# Designing a minibinder against an HTH AraC/XylS-type domain-containing protein

The target was an HTH AraC/XylS-type domain-containing protein.

Target sequence: MTHDTTAPGRTPQQRLARLIGGQIDHSGDCVTAIPGLYFFRREVPAPPSVCMVEPSIVLVAQGAKQLWVGGEAFPYDTSRFLATSLDLPANSEVITASLERPCLGLAFKLDQRMLAELTAQGSLLPPRERAPGKSVGLGTVTPALLASFLRLVELLEEPEAIPVLAPLIQREIHYRLLMSDQSARLRQIASVDGQGHRIARAIDWLKLNYMLQLRVDELAARVQMSTPTFHHHFRQLTTMSPLQYQKWLRLAEAKRLMMNEHLDVSSAAFKVGYESPSQFSREYSRLFGVPPKRDIAQMRELAGGSAEGVLS

Starting binder sequence: SIAEYFYQRYSKEHKKGLISDKAWKVFKKKFKNFLKNHKDFDDDDDDGIFLFFIFLFFFSDFLLRRRR

Computed backbone of the complex, before any changes:
């Protein structure tokens, strides 16, 4: 036996880290040629910062990260992957990273139609868990799952094979996820008749229509749920009420408009759905203790010279 | 508490030089004002947690130095 699977640089985790590191050579995120596959590199630890996570798997090949959803922390490293089944406001933290050993990993976007198709064909396994509560959780990185991701990443060295082979490997990854300890969470969004899929549809509506007046009873009806059931499941899965989720979307867009596109307070307020700049300023002041024009000016002063985009 | 954890993480990165002294001073002042304005905040209050994350939302992009 000429191979030593315990040698440094030959473990599947180390090989994956080497491949990712070869594709991204400085801190940031990298879109790959494989649809729905993204790499990240972080060269320093970072305290929690705001983000929106999408339905995805995040797998760390080197280092460690942590996601905060509501008041709960979800640490993940080379042994545990992060699974999210809904679009979630969150705070992301970099725990273990250095210039010498950066945090390296991938994000793999879940394909709801593929989950639905596989669940319909292979409903052979009962869910290990009942409904998982939150739409975020940690899964165990098994050798088979890791091997599947490694084969997917290796296709970047064979670009001609990507259109043919990537869909097959992506299907395998979805199958293995449905057979994993995260199966129940993923099955929540796979069944079109499931409560998780109905909440996902409500979130899709909110993301497109946050600027409109939200009537929760109308949104619940749109997704075929009673109002009490809708409130319960929406908060259970997202840690937020529907109104809080809308407020988050409005404030995120208003900040982007004012900070990155330099809209004045009045224009940003109208764009995100406030009836008047006065209404926006009152809500802003209630939340943050200062008027928005003054607060944005202060934040611009602190950000002077920052090259950080909104991509992150 | 979650607020204490987040404060200590920002403090740690400031001590490492990843957050400027000017930005850190503003963060501390605003953090104290947040706690003062939300006296009933605790880890079991989902509405308080939401407000805390909204507070952090406007800070996190501006406080960190980046390495190239």
């Amino acid at each position: 036996m000429t191979h030593d699977t315990t040698a440094p640089g030959r473990t599947p985790q180390q090989r994956l880290a080497r491949l990712i590191g070869g594709q991204i050579d400085h801190s940031g995120d990298c879109v790959t040629a494989i649809p729905g596959l993204y790499f990240f590199r972080r060269e320093v630890p970072a305290p929690p910062s705001v983000c929106m996570v999408e339905p995805s798997i995040v797998l760390v090949a080197q280092g460690a990260k942590q996601l905060w959803v509501g008041g709960e922390a979800f640490p993940y490293d080379t042994s545990r992957f992060l699974a999210t089944s809904l679009d979630l406001p969150a705070n992301s933290e970099v725990i273990t990273a250095s210039l010498e050993r950066p945090c390296l990993g991938l994000a793999f976007k879940l394909d709801q139609r593929m989950l639905a198709e596989l669940t319909a064909q292979g409903s052979l396994l009962p869910p290990r868990e009942r409904a998982p509560g939150k739409s975020v959780g940690l899964g165990t990185v098994t050798p088979a799952l890791l091997a599947s991701f490694l084969r997917l990443v290796e296709l970047l060295e064979e670009p001609e094979a990507i259109p043919v082979l990537a869909p097959l490997i992506q299907r395998e990854i979805h199958y293995r996820l449905l057979m994993s300890d995260q199966s129940a969470r993923l099955r929540q969004i796979a069944s079109v008749d499931g409560q998780g899929h109905r909440i996902a549809r409500a979130i899709d509506w909110l993301k497109l229509n946050y600027m409109l007046q939200l009537r929760v009873d109308e949104l619940a009806a749109r997704v075929q749920m009673s109002t009490p059931t809708f409130h319960h499941h929406f908060r259970q899965l997202t840690t937020m009420s529907p109104l809080q989720y809308q407020k988050w979307l409005r404030l995120a867009e208003a900040k982007r408009l004012m900070m990155n596109e330099h809209l004045d307070v009045s224009s940003a307020a109208f764009k995100v759905g406030y009836e008047s700049p006065s209404q926006f300023s009152r809500e802003y002041s209630r939340l943050f203790g200062v008027p928005p024009k003054r607060d944005i000016a202060q934040m611009r002063e602190l950000a002077g010279g920052s090259a950080e985009g909104v991509l992150s | 508490s979650i607020a204490e954890y987040f404060y200590q993480r920002y403090s740690k990165e400031h001590k490492k030089g990843l957050i400027s002294d000017k930005a850190w001073k503003v963060f501390k002042k605003k953090f104290k004002n947040f706690l003062k304005n939300h006296k009933d905040f605790d880890d079991d209050d989902d509405d308080g947690i939401f407000l805390f994350f909204i507070f952090l939302f406007f800070f996190s992009d501006f406080l960190l130095r980046r390495r190239r």

All structures and binding changes described here are computational predictions, not experimental observations.

## The third helix and the tail

Round 1 introduced I49L/R66S into the binder. I49, in helix 3, lay against the target's G70 and G71, while R66, in the tail, had no lasting partner. The predicted outcome was no real change in binding, and the parent sequence was kept. L49 still met G71, and S66 only grazed the target's S306.

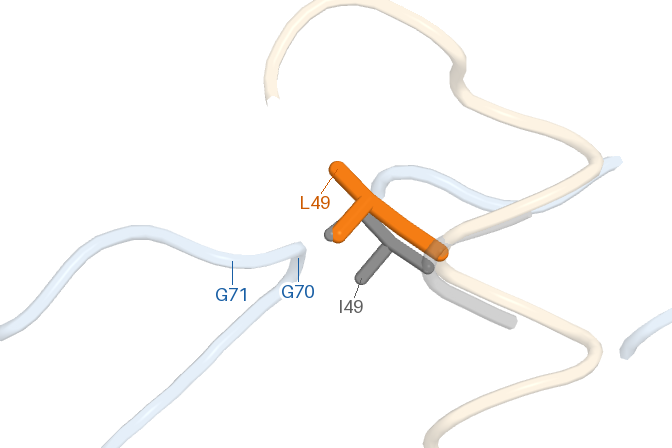
I49L beside the target's G70 and G71, with the old side chain in gray, the new one in orange and target residues in blue. In every panel, a dashed line is a polar contact in that particular model; a bond that most other predictions lack is treated as absent in the text.

Round 2 tested R68F at the binder's C-terminus, where the arginine made no stable contact. In the model, the variant performed like the parent sequence and was not adopted. F68 reached the target's S27 and V44, but contacts made by a probably mobile chain end may be worth little.

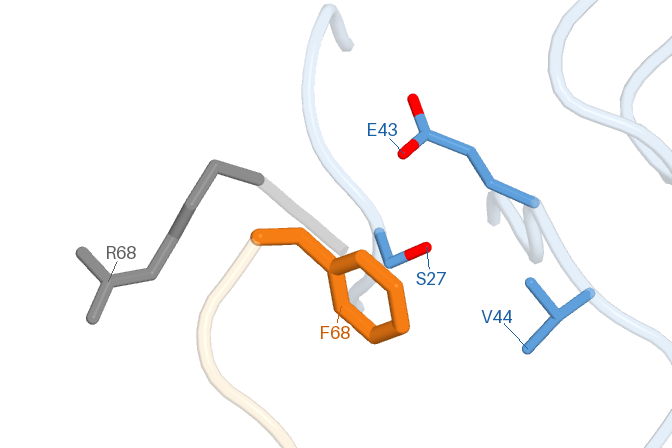
R68F with the target's S27, E43 and V44.

## Contacts across the three helices

In round 3, K30S removed a helix 2 lysine that formed a salt bridge with the target's D295. The prediction was a looser binder, and the mutation was discarded. The complex could not be modelled reliably, but serine, being short and uncharged, presumably could not replace the ion pair.

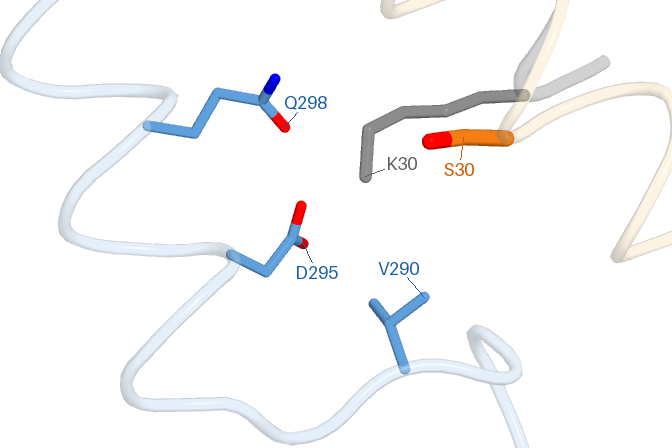
K30S with the target's V290, D295 and Q298.

Round 4 combined I49R/R66H, again changing the isoleucine on the target's G70 and G71 and the unengaged tail arginine. Computationally, this binder bound comparably to the parent sequence, which stayed in place. R49 found no steady partner, while H66 hydrogen-bonded to the backbone of the target's L302 and A303. The binder also shifted, gaining contacts with the target's R235, M240 and P47 as its I2 left W68 and its Y5 left E93. Gains and losses may have cancelled.

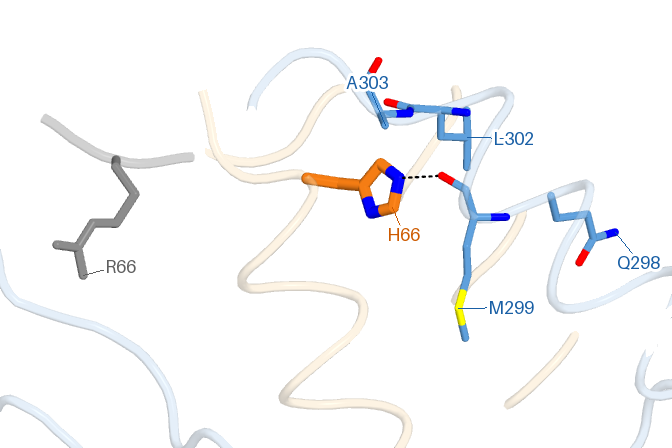
R66H with the target's Q298, M299, L302 and A303, the old binder being superposed on the new pose.

Round 5 made Y5A/F58L. Y5, in helix 1, rested on the target's W68 and E93 and hydrogen-bonded to the latter. F58, in helix 3, sat among the target's K255, Y284, F288, I296 and M299. The pair seemed to diminish predicted affinity sharply and was rejected. No dependable structure emerged, and since both side chains had shrunk, the loss could not be assigned to either alone.

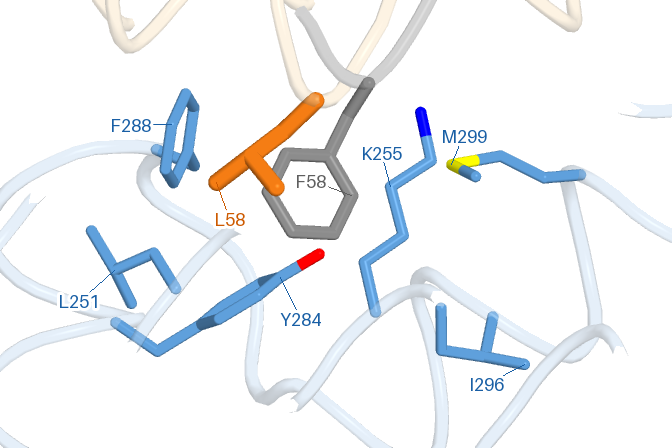
F58L with the target's L251, K255, Y284, F288, I296 and M299.

Round 6 changed that tyrosine alone, with Y5D replacing the ring that met the target's W68 and E93. The computed verdict was a probable loss in affinity, so Y5 stayed. The binding mode was uncertain. Like alanine, aspartate lacks a ring to pack on W68, and it would also have put a negative charge near E93.

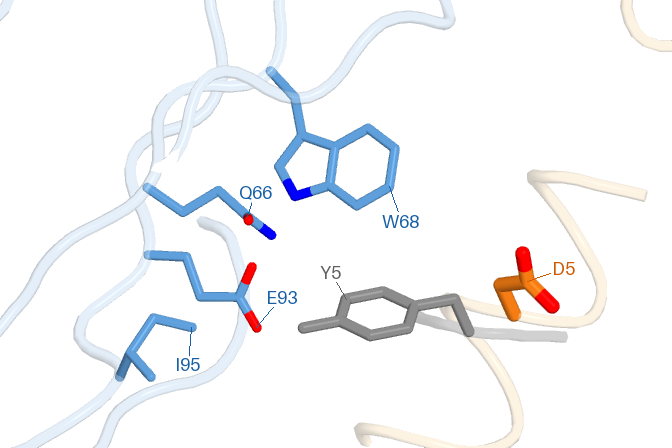
Y5D with the target's Q66, W68, E93 and I95.

Round 7 introduced A23N in helix 2, where the alanine only brushed the target's L302. The outcome was a predicted gain in binding, and the variant became the parent sequence. N23 made similarly faint contact, so its own interactions did not explain the gain. Elsewhere, the binder's R9 lost a hydrogen bond to the backbone of the target's V94, while the binder's F59 settled against the target's F288, D295 and M299. The benefit may therefore have been indirect.

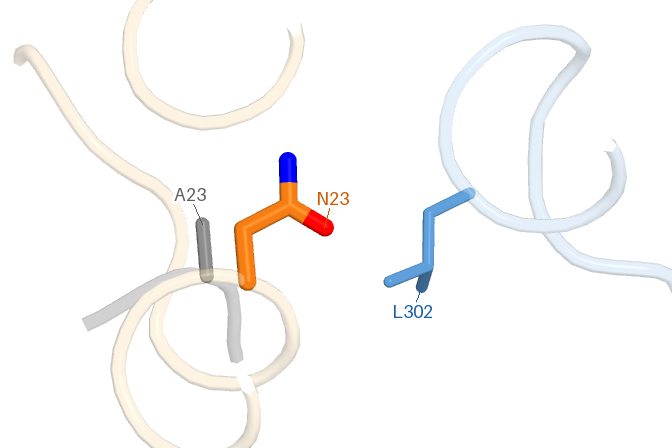
A23N beside the target's L302.

## The aromatic surfaces and a neighbouring loop

Round 8 tested F53R in helix 3, where the phenylalanine now packed against the target's W68. The variant fell far short of the parent sequence in predicted binding and was dropped. The model could not place it with confidence. Arginine probably gave up the contact between rings while bringing a charge that was costly to bury.

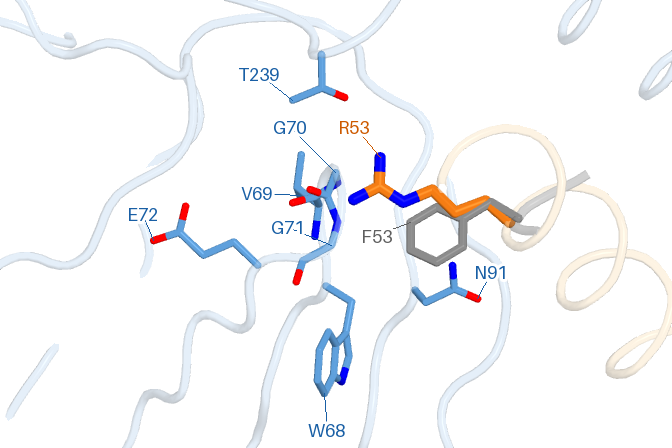
F53R, superposed on the earlier design's pose, with target residues including W68, G70, G71 and N91.

In round 9, D43Q altered a binder loop residue that just reached the target's G71. The binder was predicted to be neither tighter nor looser, and D43 was retained. Q43 had no persistent contact, suggesting that this position lay at the margin of the interface.

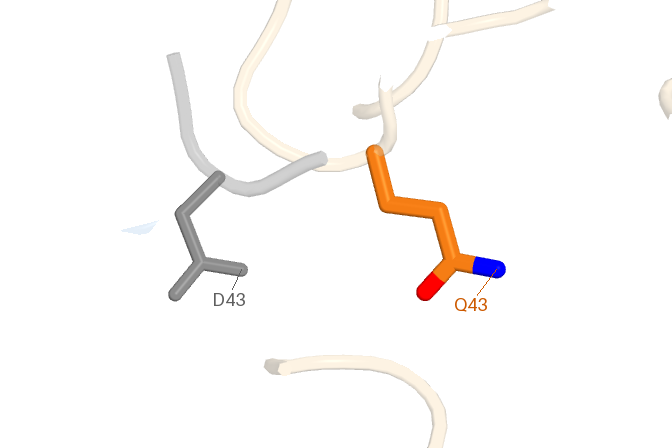
D43Q, with the old binder superposed on the new pose and no target residue near enough to draw.

Round 10 made F6Q in helix 1, replacing a ring that lay against the target's P48, W68 and N91. Computationally, the variant bound much less favorably than the parent sequence and was set aside. Its position on the target was unresolved. Proline and tryptophan offer good surfaces for an aromatic ring, and a flexible, polar glutamine likely covered them poorly.

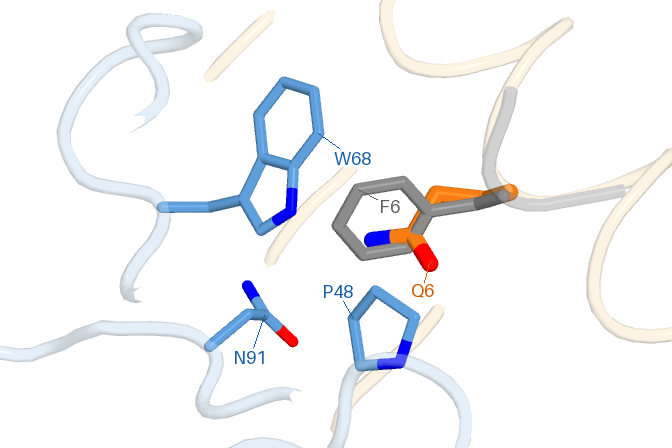
F6Q with the target's P48, W68 and N91.

Round 11 paired N23I/F50D. The binder's N23 skimmed the target's L302, whereas F50, in helix 3, nestled among the target's M240, Q244, K247 and W248. The mutations appeared to weaken predicted affinity greatly, and neither was kept. No trustworthy pose was obtained. A carboxylate in place of a well-packed ring was the more obvious suspect, but N23I also removed the asparagine adopted in round 7, and the effects were not separated.

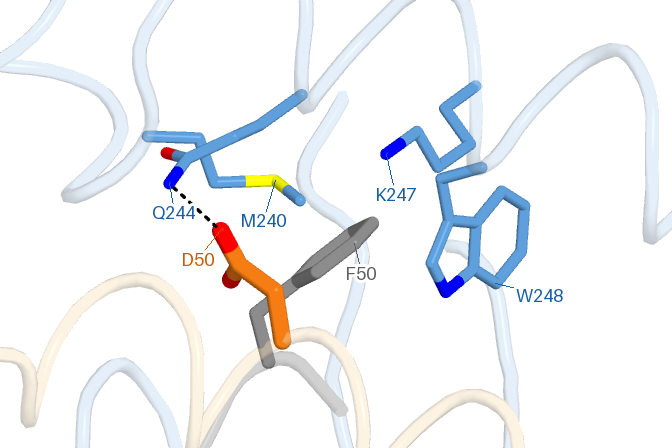
F50D with the target's M240, Q244, K247 and W248.

## Along the third helix

Round 12 introduced F58M/S60Q. In the parent sequence, F58 contacted the target's L251, K255, Y284 and F288, and S60 had no consistent partner. The model pointed to a probable gain in affinity, and both mutations were carried forward. M58 still packed on K255, Y284 and F288, and made a backbone hydrogen bond with K255. Q60 hydrogen-bonded to the target's S49 and the backbone of V50, and also lay against V50. Methionine's flexibility and glutamine's longer reach could each have helped, but neither was tested alone.

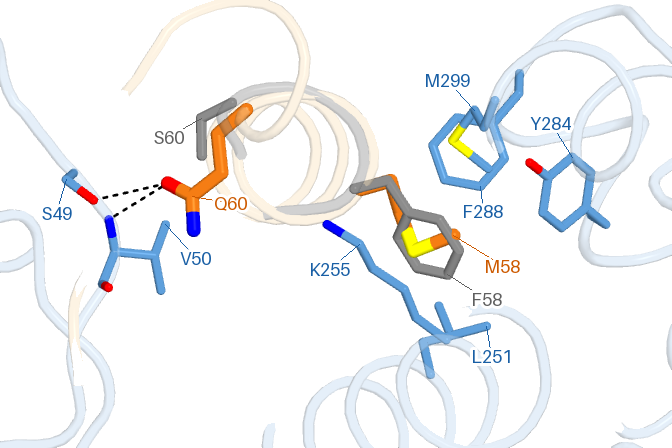
F58M/S60Q with target residues including S49, V50, K255, Y284 and F288.

Round 13 tested F59I/Q60S, changing the ring on the target's F288, D295 and M299 and the glutamine bonded to its S49 and V50. The outcome was a large predicted loss of binding, so the parent sequence stood. I59 made only glancing contact with the target's K255 and M299, and S60 scarcely reached V50. The binder's H38 also lost a hydrogen bond to the backbone of the target's L287. Both smaller side chains apparently fell short of their former partners, though their shares of the loss were unknown.

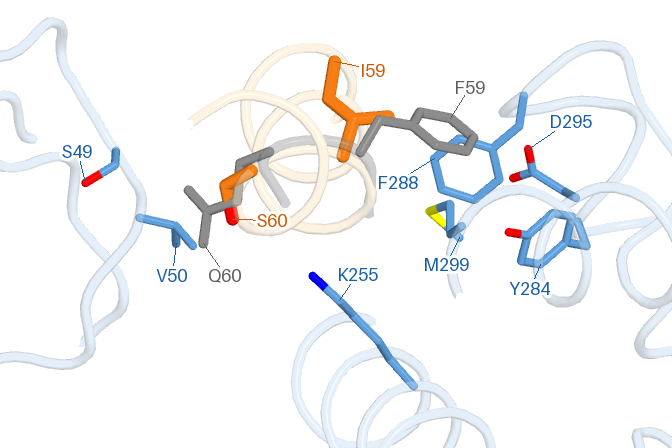
F59I/Q60S with target residues including S49, V50, F288, D295 and M299.

In round 14, L56R replaced a leucine that lightly touched the target's N91. In the calculation, the variant badly underperformed the parent sequence and was discarded. There was no reliable structure, and losing so faint a contact hardly explained the result. A long, charged side chain may have crowded the interface or disturbed the binder's own packing.

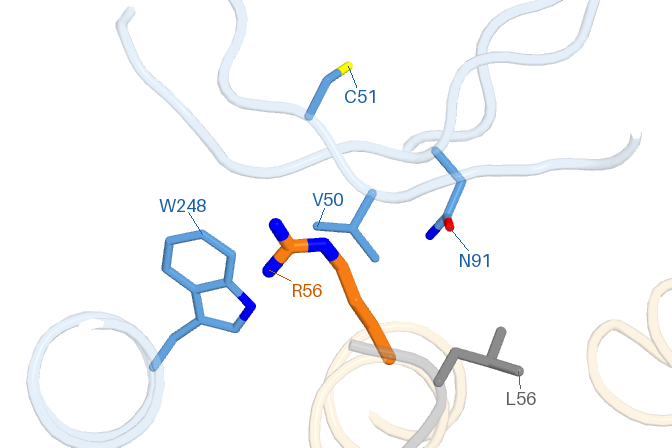
L56R, superposed on the earlier design's pose, with the target's V50, C51, N91 and W248.

Round 15 made I54L, at a position packed against the target's W248, L251 and F288. The mutation was predicted to give a tighter binder and was adopted. L54 kept those partners and added the target's K247. The binder's F53 also gained contact with W248, while its K22 and V26 lost contact with the target's L302. Leucine branches farther from the backbone than isoleucine and favors helices more, which may have improved the fit.

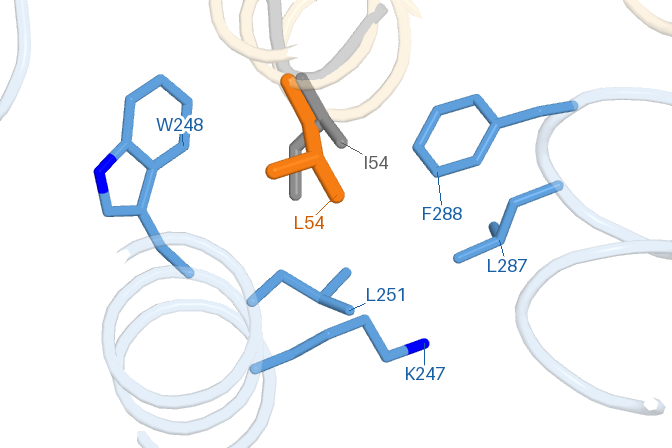
I54L with the target's K247, W248, L251, L287 and F288.

## What the predictions favor

The best design carried A23N/I54L/F58M/S60Q. It was predicted to bind far better than the starting binder, with a confidently modelled interface.

Final binder sequence: SIAEYFYQRYSKEHKKGLISDKNWKVFKKKFKNFLKNHKDFDDDDDDGIFLFFLFLFMFQDFLLRRRR

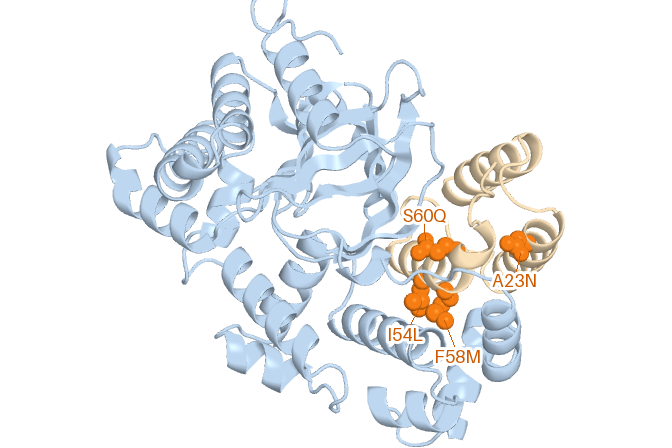
The final complex, with the target in pale blue, the binder in pale orange and the side chains that differ from the start as orange spheres.

The predictions favored a largely hydrophobic helix 3 against the target's W248, L251, Y284 and F288. The binder used aromatic rings at positions 50, 53, 57 and 59, leucine in preference to isoleucine at 54, and methionine at 58, although that was introduced only together with Q60. On helix 1, the model favored aromatic Y5 and F6 against the target's W68 and its neighbours E93 and P48.

Polar residues with enough reach complemented this packing: the binder's K30 paired with the target's D295, and its Q60 bonded to S49 and V50. N23 was favored for less clear reasons. Salt bridges from the binder's R9, D47 and D61 to the target's E93, R235 and K255, respectively, were also modelled, but these residues, like F57, were never mutated.

The changes to avoid, by these predictions, were charged or polar replacements at binder positions 5, 6, 53, 56 and probably 50, loss of the lysine at 30, and shortening 59 and 60 together. The substitutions tried at 43, 49, 66 and 68 made little predicted difference, so those positions appeared to offer the most freedom.